# Fitting a helical minibinder to a tail fiber protein

A phenylalanine at the end of a helix is the landmark of this site on a tail fiber protein, where strands and loops supply further nonpolar side chains. The binder is a 71-residue miniprotein with a leading loop and two helices.

Target sequence: MQVGTADKLVSLVGLISIFGKRTFTANDYIRIPDVPGGFIVQFGTATTLASGDTIVTFPIPFPNKVLGIHPSQNNSYTNGAWAAYASKSLSSFALSGWTNATTRIAISVDYFAVGY

Starting binder sequence: NSSESLSEGESPAVLLRLINIMERAARLLRQIIAEAEADPTPENIEDAAEYKERLAAFQRKLDRVRRRYNQ

Predicted complex (target, then binder):
Amino acid sequence: MQVGTADKLVSLVGLISIFGKRTFTANDYIRIPDVPGGFIVQFGTATTLASGDTIVTFPIPFPNKVLGIHPSQNNSYTNGAWAAYASKSLSSFALSGWTNATTRIAISVDYFAVGY
Amino acid sequence: NSSESLSEGESPAVLLRLINIMERAARLLRQIIAEAEADPTPENIEDAAEYKERLAAFQRKLDRVRRRYNQ
Repeated sequence: MQVGTADKLVSLVGLISIFGKRTFTANDYIRIPDVPGGFIVQFGTATTLASGDTIVTFPIPFPNKVLGIHPSQNNSYTNGAWAAYASKSLSSFALSGWTNATTRIAISVDYFAVGY
Repeated sequence: NSSESLSEGESPAVLLRLINIMERAARLLRQIIAEAEADPTPENIEDAAEYKERLAAFQRKLDRVRRRYNQ
């Protein structure tokens, strides 16, 4: 274990003072202010399917409302593709990837969601 | 141990990821505010005012993250 250096300790205090959290994982959230009722931004990645939707569960459920969800493809598909969402709820949404109006594809998608 | 989630709370990569996410979320919130102001029912006016306050708090946090990223 690396014993806490001045730089490491300053880093820990810095993030806690900004977000109330020391670290972040790939699928995570921030709440601003970090109290009940604060605005929540959630983010992560998911992979879509060639058939059917991928259900994406938020790291935490929104207590009150989902204001918006923005999926973006995260792949190098040379023929173009896009991500779409539907069926949003406080805890999840349905994600899909498309290469044309009727053809699903499996792609990697980054998303973020905002609400409270 | 240098677990990524524990030992790199302020690494440049983590801070940059947070900045990118927060910038995109702020743009979405500004769009939501603009939509509410474009259809100014009493409810939408009240929502826009609340969301503007939250955007201001959000921007202050984003500015703090940017300053740390640039250190």

All structures and binding effects here are computed, and none has been measured in a laboratory. Each step makes substitutions in the parent sequence, meaning the best binder so far.

## Step 1: Ser7 and Lys61

What happens with proline in place of Ser7 in the loop and threonine in place of Lys61 on helix 2? The pair is predicted to boost binding and is carried forward.

Lys61 lies against target Ile18 and Ile32, hydrogen bonding to the Ile18 backbone. Threonine bonds to the backbone of target Pro33 instead and nestles among Phe19, Ile32 and Pro33, which may suit a short, uncharged side chain. Pro7 only grazes target Arg22, though its contribution cannot be separated.

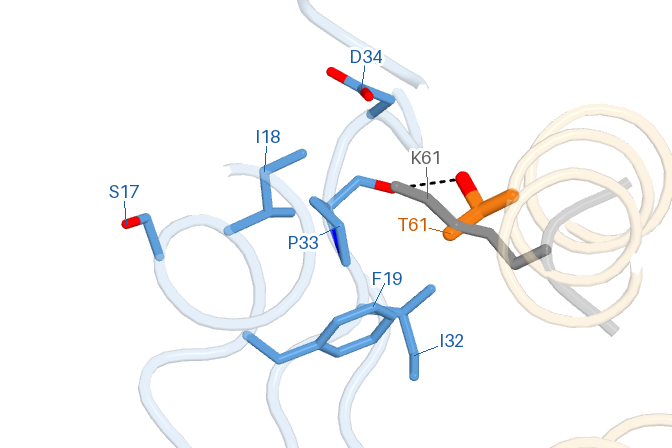
Threonine (orange) in place of Lys61 (gray), with target residues including Ile18, Phe19, Ile32 and Pro33 (blue). Throughout, dashed lines are the polar contacts of just the one model drawn; the text follows the consensus of the predictions, so the two can differ.

## Step 2: Gly9 and Arg24

How does the binder fare with aspartate in place of Gly9 in the loop and asparagine in place of Arg24 on helix 1? It scores about level with the parent sequence, which stays.

Asparagine rests on target Phe112 as arginine does, and position 9 gives up only faint contact with target Ile16 and Arg22. Neither original residue seems essential here.

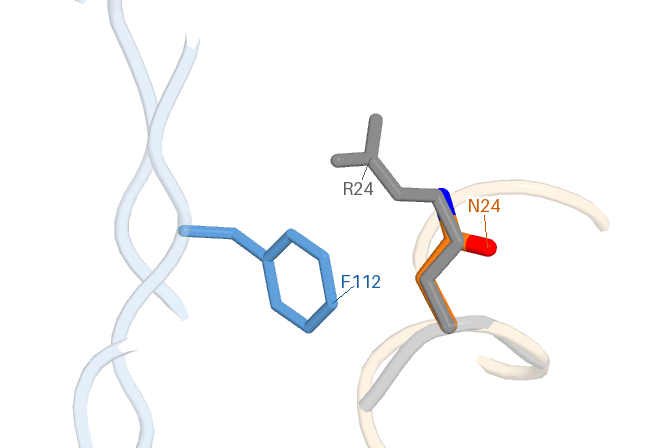
Asparagine in place of Arg24, beside target Phe112.

## Step 3: Arg17 and Thr61

What follows from isoleucine in place of Arg17 on helix 1 and tyrosine in place of Thr61? The variant comes out far behind in the prediction and is dropped.

Position 17 loses its contact with target Phe24. Tyrosine keeps target Ile32 but loses Phe19 and Pro33, including the backbone hydrogen bond, and the binder shifts. The ring may be too bulky for threonine's niche, although either substitution could be responsible.

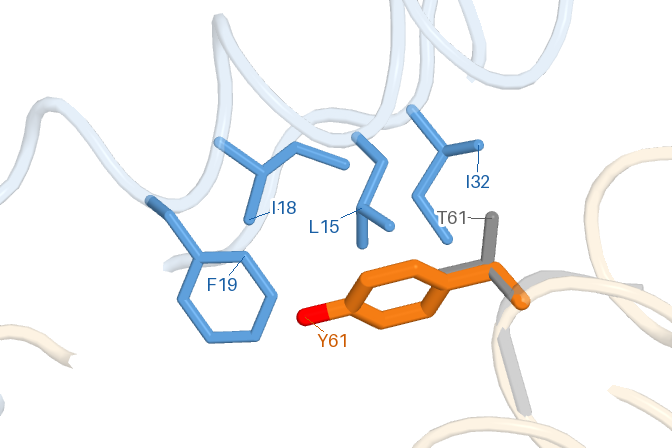
Tyrosine in place of Thr61, overlaid near target Leu15, Ile18, Phe19 and Ile32.

## Step 4: Leu18 and Leu29

On helix 1, what do alanine in place of Leu18 and phenylalanine in place of Leu29 do? Together they are computed to be strongly unfavorable, so neither is kept.

Alanine still meets target Phe19 and Phe24 but no longer reaches Ile30. Phe29 retains target Phe39 and adds Leu67 and Val114, yet the binder moves and helix 2 loses hydrogen bonds to target Lys65 and Pro36. Redistributing bulk along one helix may unseat the other.

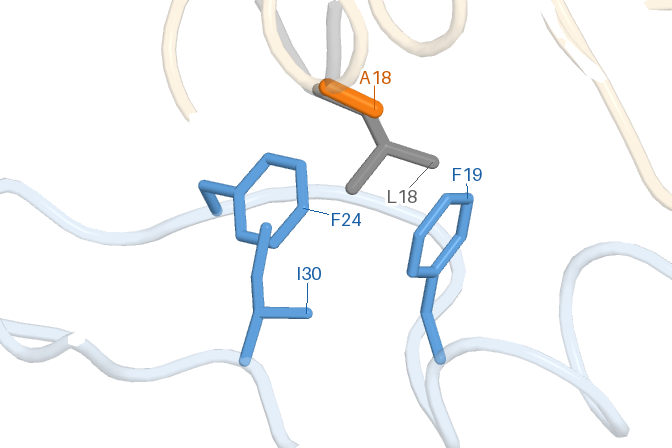
Alanine in place of Leu18, with target Phe19, Phe24 and Ile30.

## Step 5: Leu28 and Val65

What about methionine in place of both Leu28 on helix 1 and Val65 on helix 2? This design scores below the parent sequence and is set aside.

Met28 keeps leucine's contacts with target His70, Phe112 and Val114 and adds Gly68. Met65 holds target Phe19 but loses Leu15, while binder Thr61 loses its hydrogen bond. Flexible methionines may fit less snugly than the branched residues they replace.

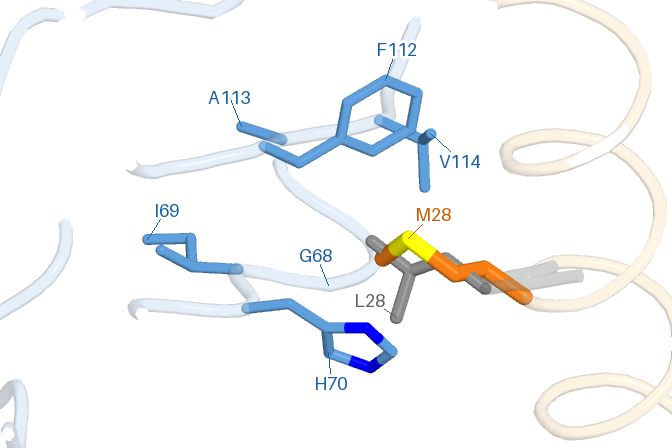
Methionine in place of Leu28, near target Gly68, His70, Phe112 and Val114.

## Step 6: Glu50 and Phe58

How does helix 2 take glutamine in place of Glu50 and leucine in place of Phe58? The variant comes out ahead in the prediction and becomes the parent sequence.

Leucine covers target Ile32 and Phe39 just as phenylalanine does, and position 50 sheds its negative charge and a glancing contact with target Tyr116. With nothing gained elsewhere, the contacts do not explain the improvement.

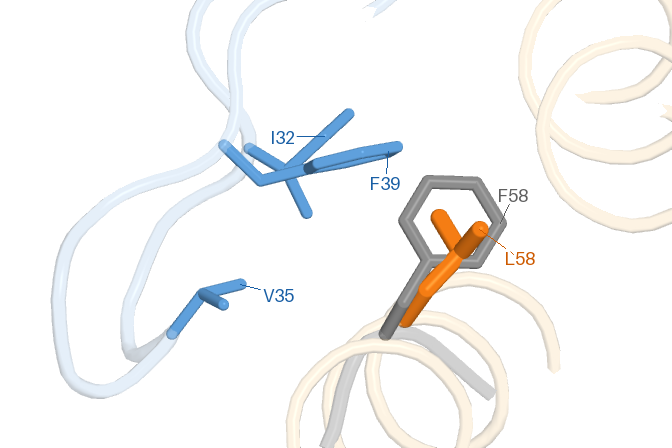
Leucine in place of Phe58, with target Ile32, Val35 and Phe39.

## Step 7: Arg54 and Leu58

On the same helix, what comes of isoleucine in place of Arg54 and phenylalanine in place of Leu58? They are predicted to diminish binding and are not retained.

Arg54 hydrogen bonds to the backbone of target Gly37 and Gly38 and reaches Tyr116. Isoleucine lies against target Val35 and Phe39, but its side chain cannot form those bonds. Their loss may outweigh the added contact between binder Phe58 and target Val41.

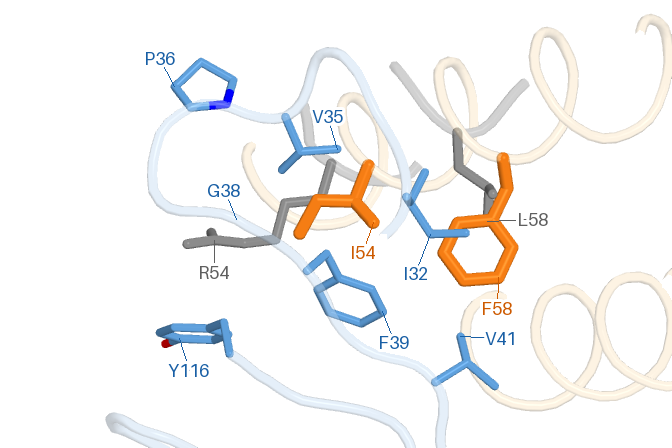
Isoleucine in place of Arg54 and phenylalanine in place of Leu58, near target Ile32, Val35, Phe39 and Tyr116.

## Step 8: Ile21 and Leu28

What if helix 1 carries tyrosine in place of Ile21 and valine in place of Leu28? The result scores far below the parent sequence and is discarded.

In the parent, Ile21 sits among target Phe24, Ile30, Val41, Phe43 and Phe112, while Leu28 meets target Val114. The variant cannot be placed reliably, so its contacts are unknown. A large ring with a hydroxyl plausibly overfills the nonpolar pocket.

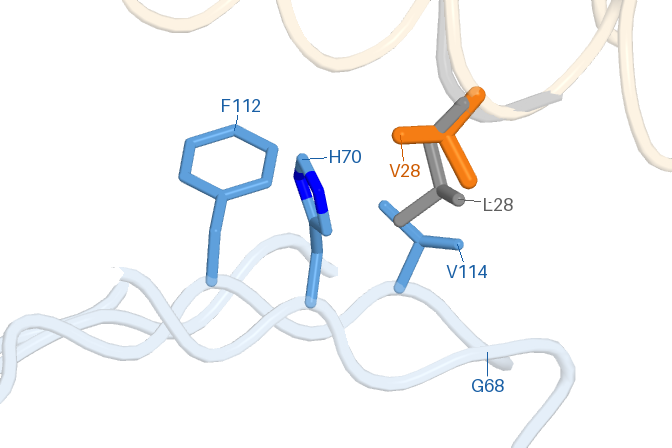
Valine in place of Leu28, overlaid near target Gly68, His70, Phe112 and Val114.

## Step 9: Glu10 and Asp47

What is the effect of glutamine in place of Glu10 in the loop and serine in place of Asp47 on helix 2? It is computed to be highly unfavorable, and the parent sequence stands.

Glu10 brushes target Val13, Leu15 and Ile16, and Asp47 brushes target Lys65. Neither replacement holds a lasting contact, and the binder shifts. Lost attraction to the lysine may contribute, but such light contacts hardly explain so large a drop.

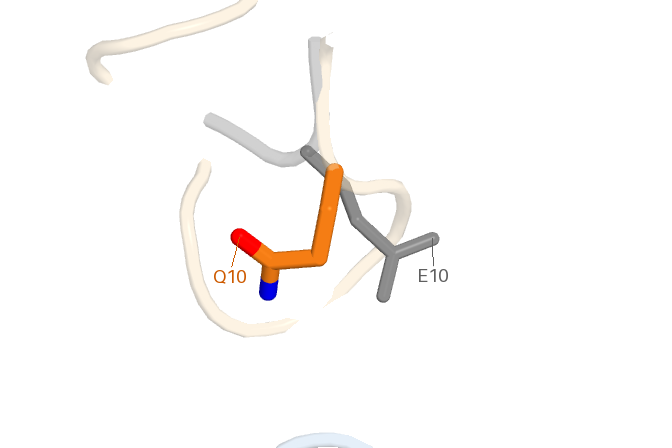
Glutamine in place of Glu10, overlaid, with no target residue near enough to draw.

## Step 10: Arg24 and Tyr51

Where do phenylalanine in place of Arg24 on helix 1 and arginine in place of Tyr51 on helix 2 leave the design? It comes out far behind in the prediction, and neither is adopted.

The parent's Arg24 leans on target Phe112, while Tyr51 hydrogen bonds to target Lys65 and covers Leu67. No dependable arrangement emerges for the variant. One possibility is that arginine, positively charged like that lysine, is repelled by it.

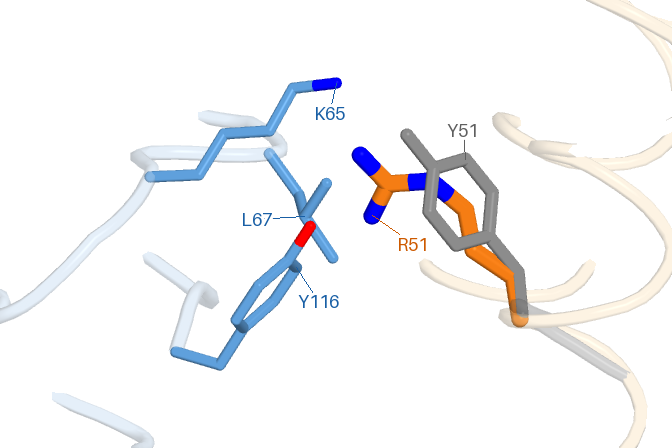
Arginine in place of Tyr51, overlaid near target Lys65, Leu67 and Tyr116.

## Step 11: Gly9 and Arg17

How do tryptophan in place of Gly9 and isoleucine in place of Arg17 perform? They are predicted to diminish binding sharply and are dropped.

In the parent, Gly9 skims target Ile16 and Arg22, and Arg17 rests on target Phe24. The variant's placement is uncertain. Ile17 also features in step 3, which casts suspicion on it without clearing the bulky tryptophan.

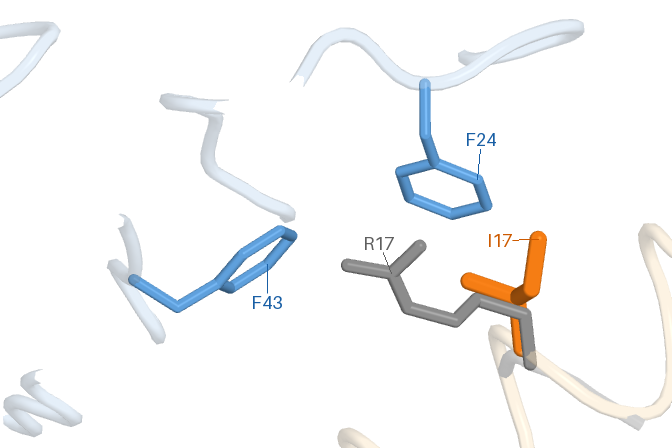
Isoleucine in place of Arg17, overlaid near target Phe24 and Phe43.

## Step 12: Glu8 and Gly9

Within the loop, what results from glycine in place of Glu8 and proline in place of Gly9? Predicted binding is essentially unchanged, so the parent sequence remains.

Fleeting contacts with target Ile16 and Arg22 disappear and nothing replaces them. This stretch accepts both a flexible and a rigid residue, suggesting that it contributes little to the interface.

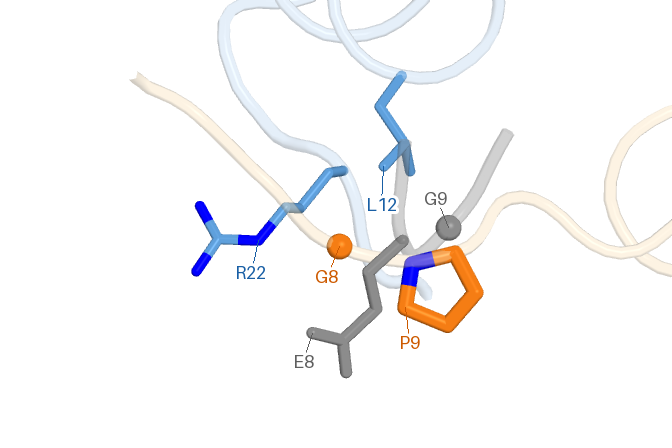
Glycine in place of Glu8 and proline in place of Gly9, with target Leu12 and Arg22.

## Step 13: Leu18 and Arg64

What do glutamate in place of Leu18 on helix 1 and tyrosine in place of Arg64 on helix 2 bring? The variant scores far below the parent sequence and goes no further.

The binder adopts a different pose. Position 18 leaves target Phe19 and Phe24 for a hydrogen bond to Tyr29 and a salt bridge with Arg31. Position 64 trades light contact around target Ile18 for Pro36, Gly37 and Pro63. The cost of burying a charge against aromatic rings may drive the move.

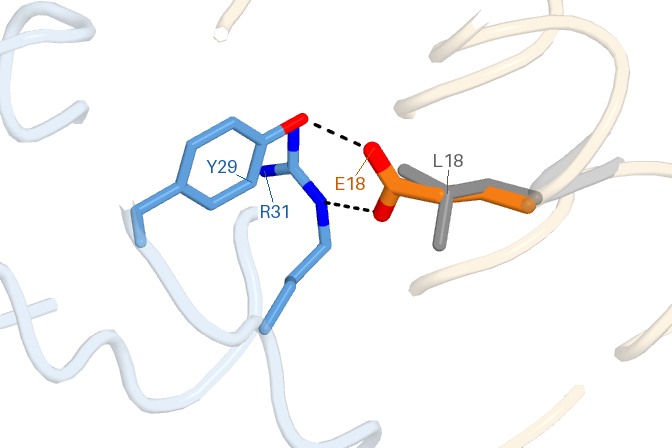
Glutamate in place of Leu18, overlaid near target Tyr29 and Arg31.

## Step 14: Glu53 and Arg54

What happens on helix 2 with arginine in place of Glu53 and phenylalanine in place of Arg54? The pair is computed to be favorable and joins the parent sequence.

Phenylalanine forfeits arginine's backbone hydrogen bonds but keeps target Val35 and Tyr116 and adds Phe39 and Leu67. Binder Gln50 now hydrogen bonds to target Tyr116, while Arg53 merely grazes target Val35. The ring may span a hydrophobic patch that isoleucine in step 7 only partly covers, though the charge reversal at 53 could also help.

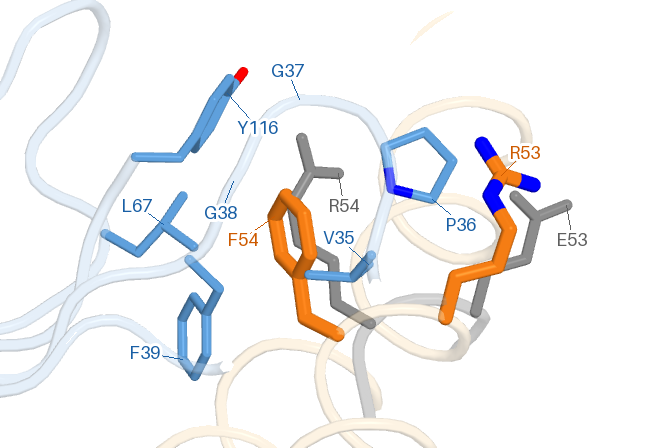
Arginine in place of Glu53 and phenylalanine in place of Arg54, near target Val35, Phe39, Leu67 and Tyr116.

## Step 15: Gly9 and Leu29

How does the design respond to asparagine in place of Gly9 and proline in place of Leu29? In the prediction it falls far behind, so both are left out.

Position 29 loses target Phe39, position 9 loses its faint contacts, and the binder shifts, separating its Glu10 from target Leu15. Proline lacks the backbone hydrogen that a helix needs for bonding, so it probably distorts helix 1.

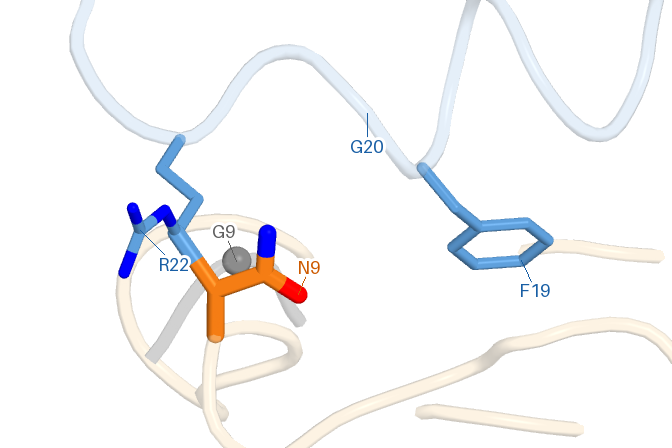
Asparagine in place of Gly9, overlaid near target Phe19, Gly20 and Arg22.

## Step 16: Leu28 and Phe54

What of asparagine in place of Leu28 together with leucine in place of Phe54? This combination is predicted to diminish binding greatly and is not kept.

Asparagine hydrogen bonds to target His70 and stays on Phe112 but loses Gly68. Leu54 retains target Val35 and Phe39 while falling short of Leu67 and Tyr116. The new polar bond apparently cannot offset the reduced hydrophobic coverage and the hydrogen bonds lost by binder Arg24 and Arg60.

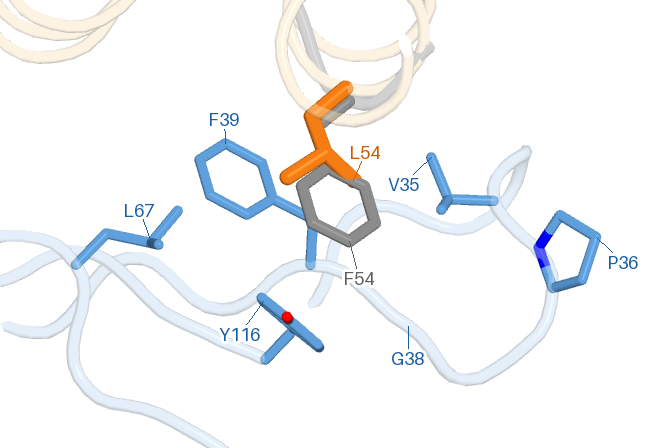
Leucine in place of Phe54, with target Val35, Phe39, Leu67 and Tyr116.

## Step 17: Arg17 and Leu18

On helix 1, what follows from proline in place of Arg17 and alanine in place of Leu18? They are computed to be very unfavorable, leaving the parent sequence as it is.

Arg17 in this parent hydrogen bonds to the backbone of target Thr25 and Ala26, and Leu18 touches target Leu15, Phe19 and Phe24. Both replacements reach only Phe24. Shorter reach and helix strain from proline are plausible causes.

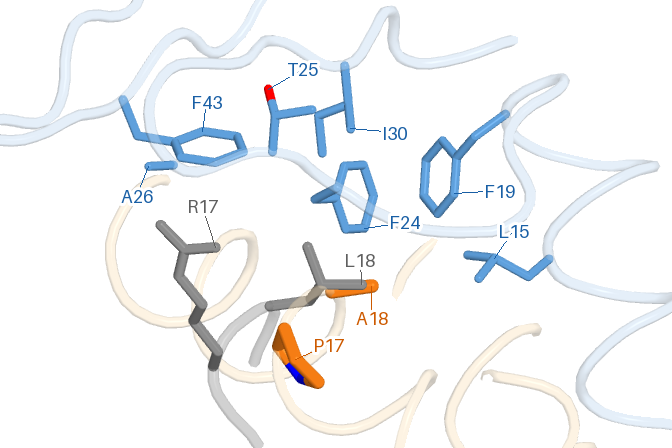
Proline in place of Arg17 and alanine in place of Leu18, near target Phe19, Phe24, Thr25 and Ala26.

## What the target wants from a binder

The best design overall comes from step 14 and scores far above the start, with a confidently predicted interface. It carries Pro7, Gln50, Arg53, Phe54, Leu58 and Thr61.

Final binder sequence: NSSESLPEGESPAVLLRLINIMERAARLLRQIIAEAEADPTPENIEDAAQYKRFLAALQRTLDRVRRRYNQ

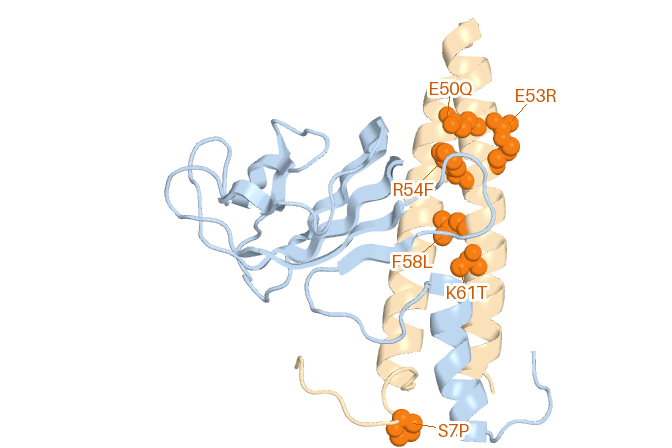
The final complex, with the target pale blue, the binder pale orange and side chains that differ from the start as orange spheres.

Because the substitutions come in pairs, preferences at single positions are inferences. On helix 1, the predictions favor branched hydrophobic residues: binder Leu18 against target Phe19 and Phe24, Ile21 against target Phe43, Leu28 against target Phe112, and Leu29 against target Phe39. Beside them, binder Arg17 supplies a long hydrogen bond donor that reaches the target backbone.

On helix 2, they favor an aromatic ring at 54 spanning target Val35, Phe39, Leu67 and Tyr116, leucine at 58 against target Ile32, and compact Thr61 and Val65 by target Phe19. Binder Gln50 and Tyr51 add hydrogen bonds to target Tyr116 and Lys65, respectively.

Binder loop positions 8 and 9 allow some variation. The predictions disfavor proline in helix 1, a tiny or charged residue at 18, tyrosine at 21 or 61, smaller aliphatic residues at 54, and removing the charges of binder Glu10 and Asp47 together.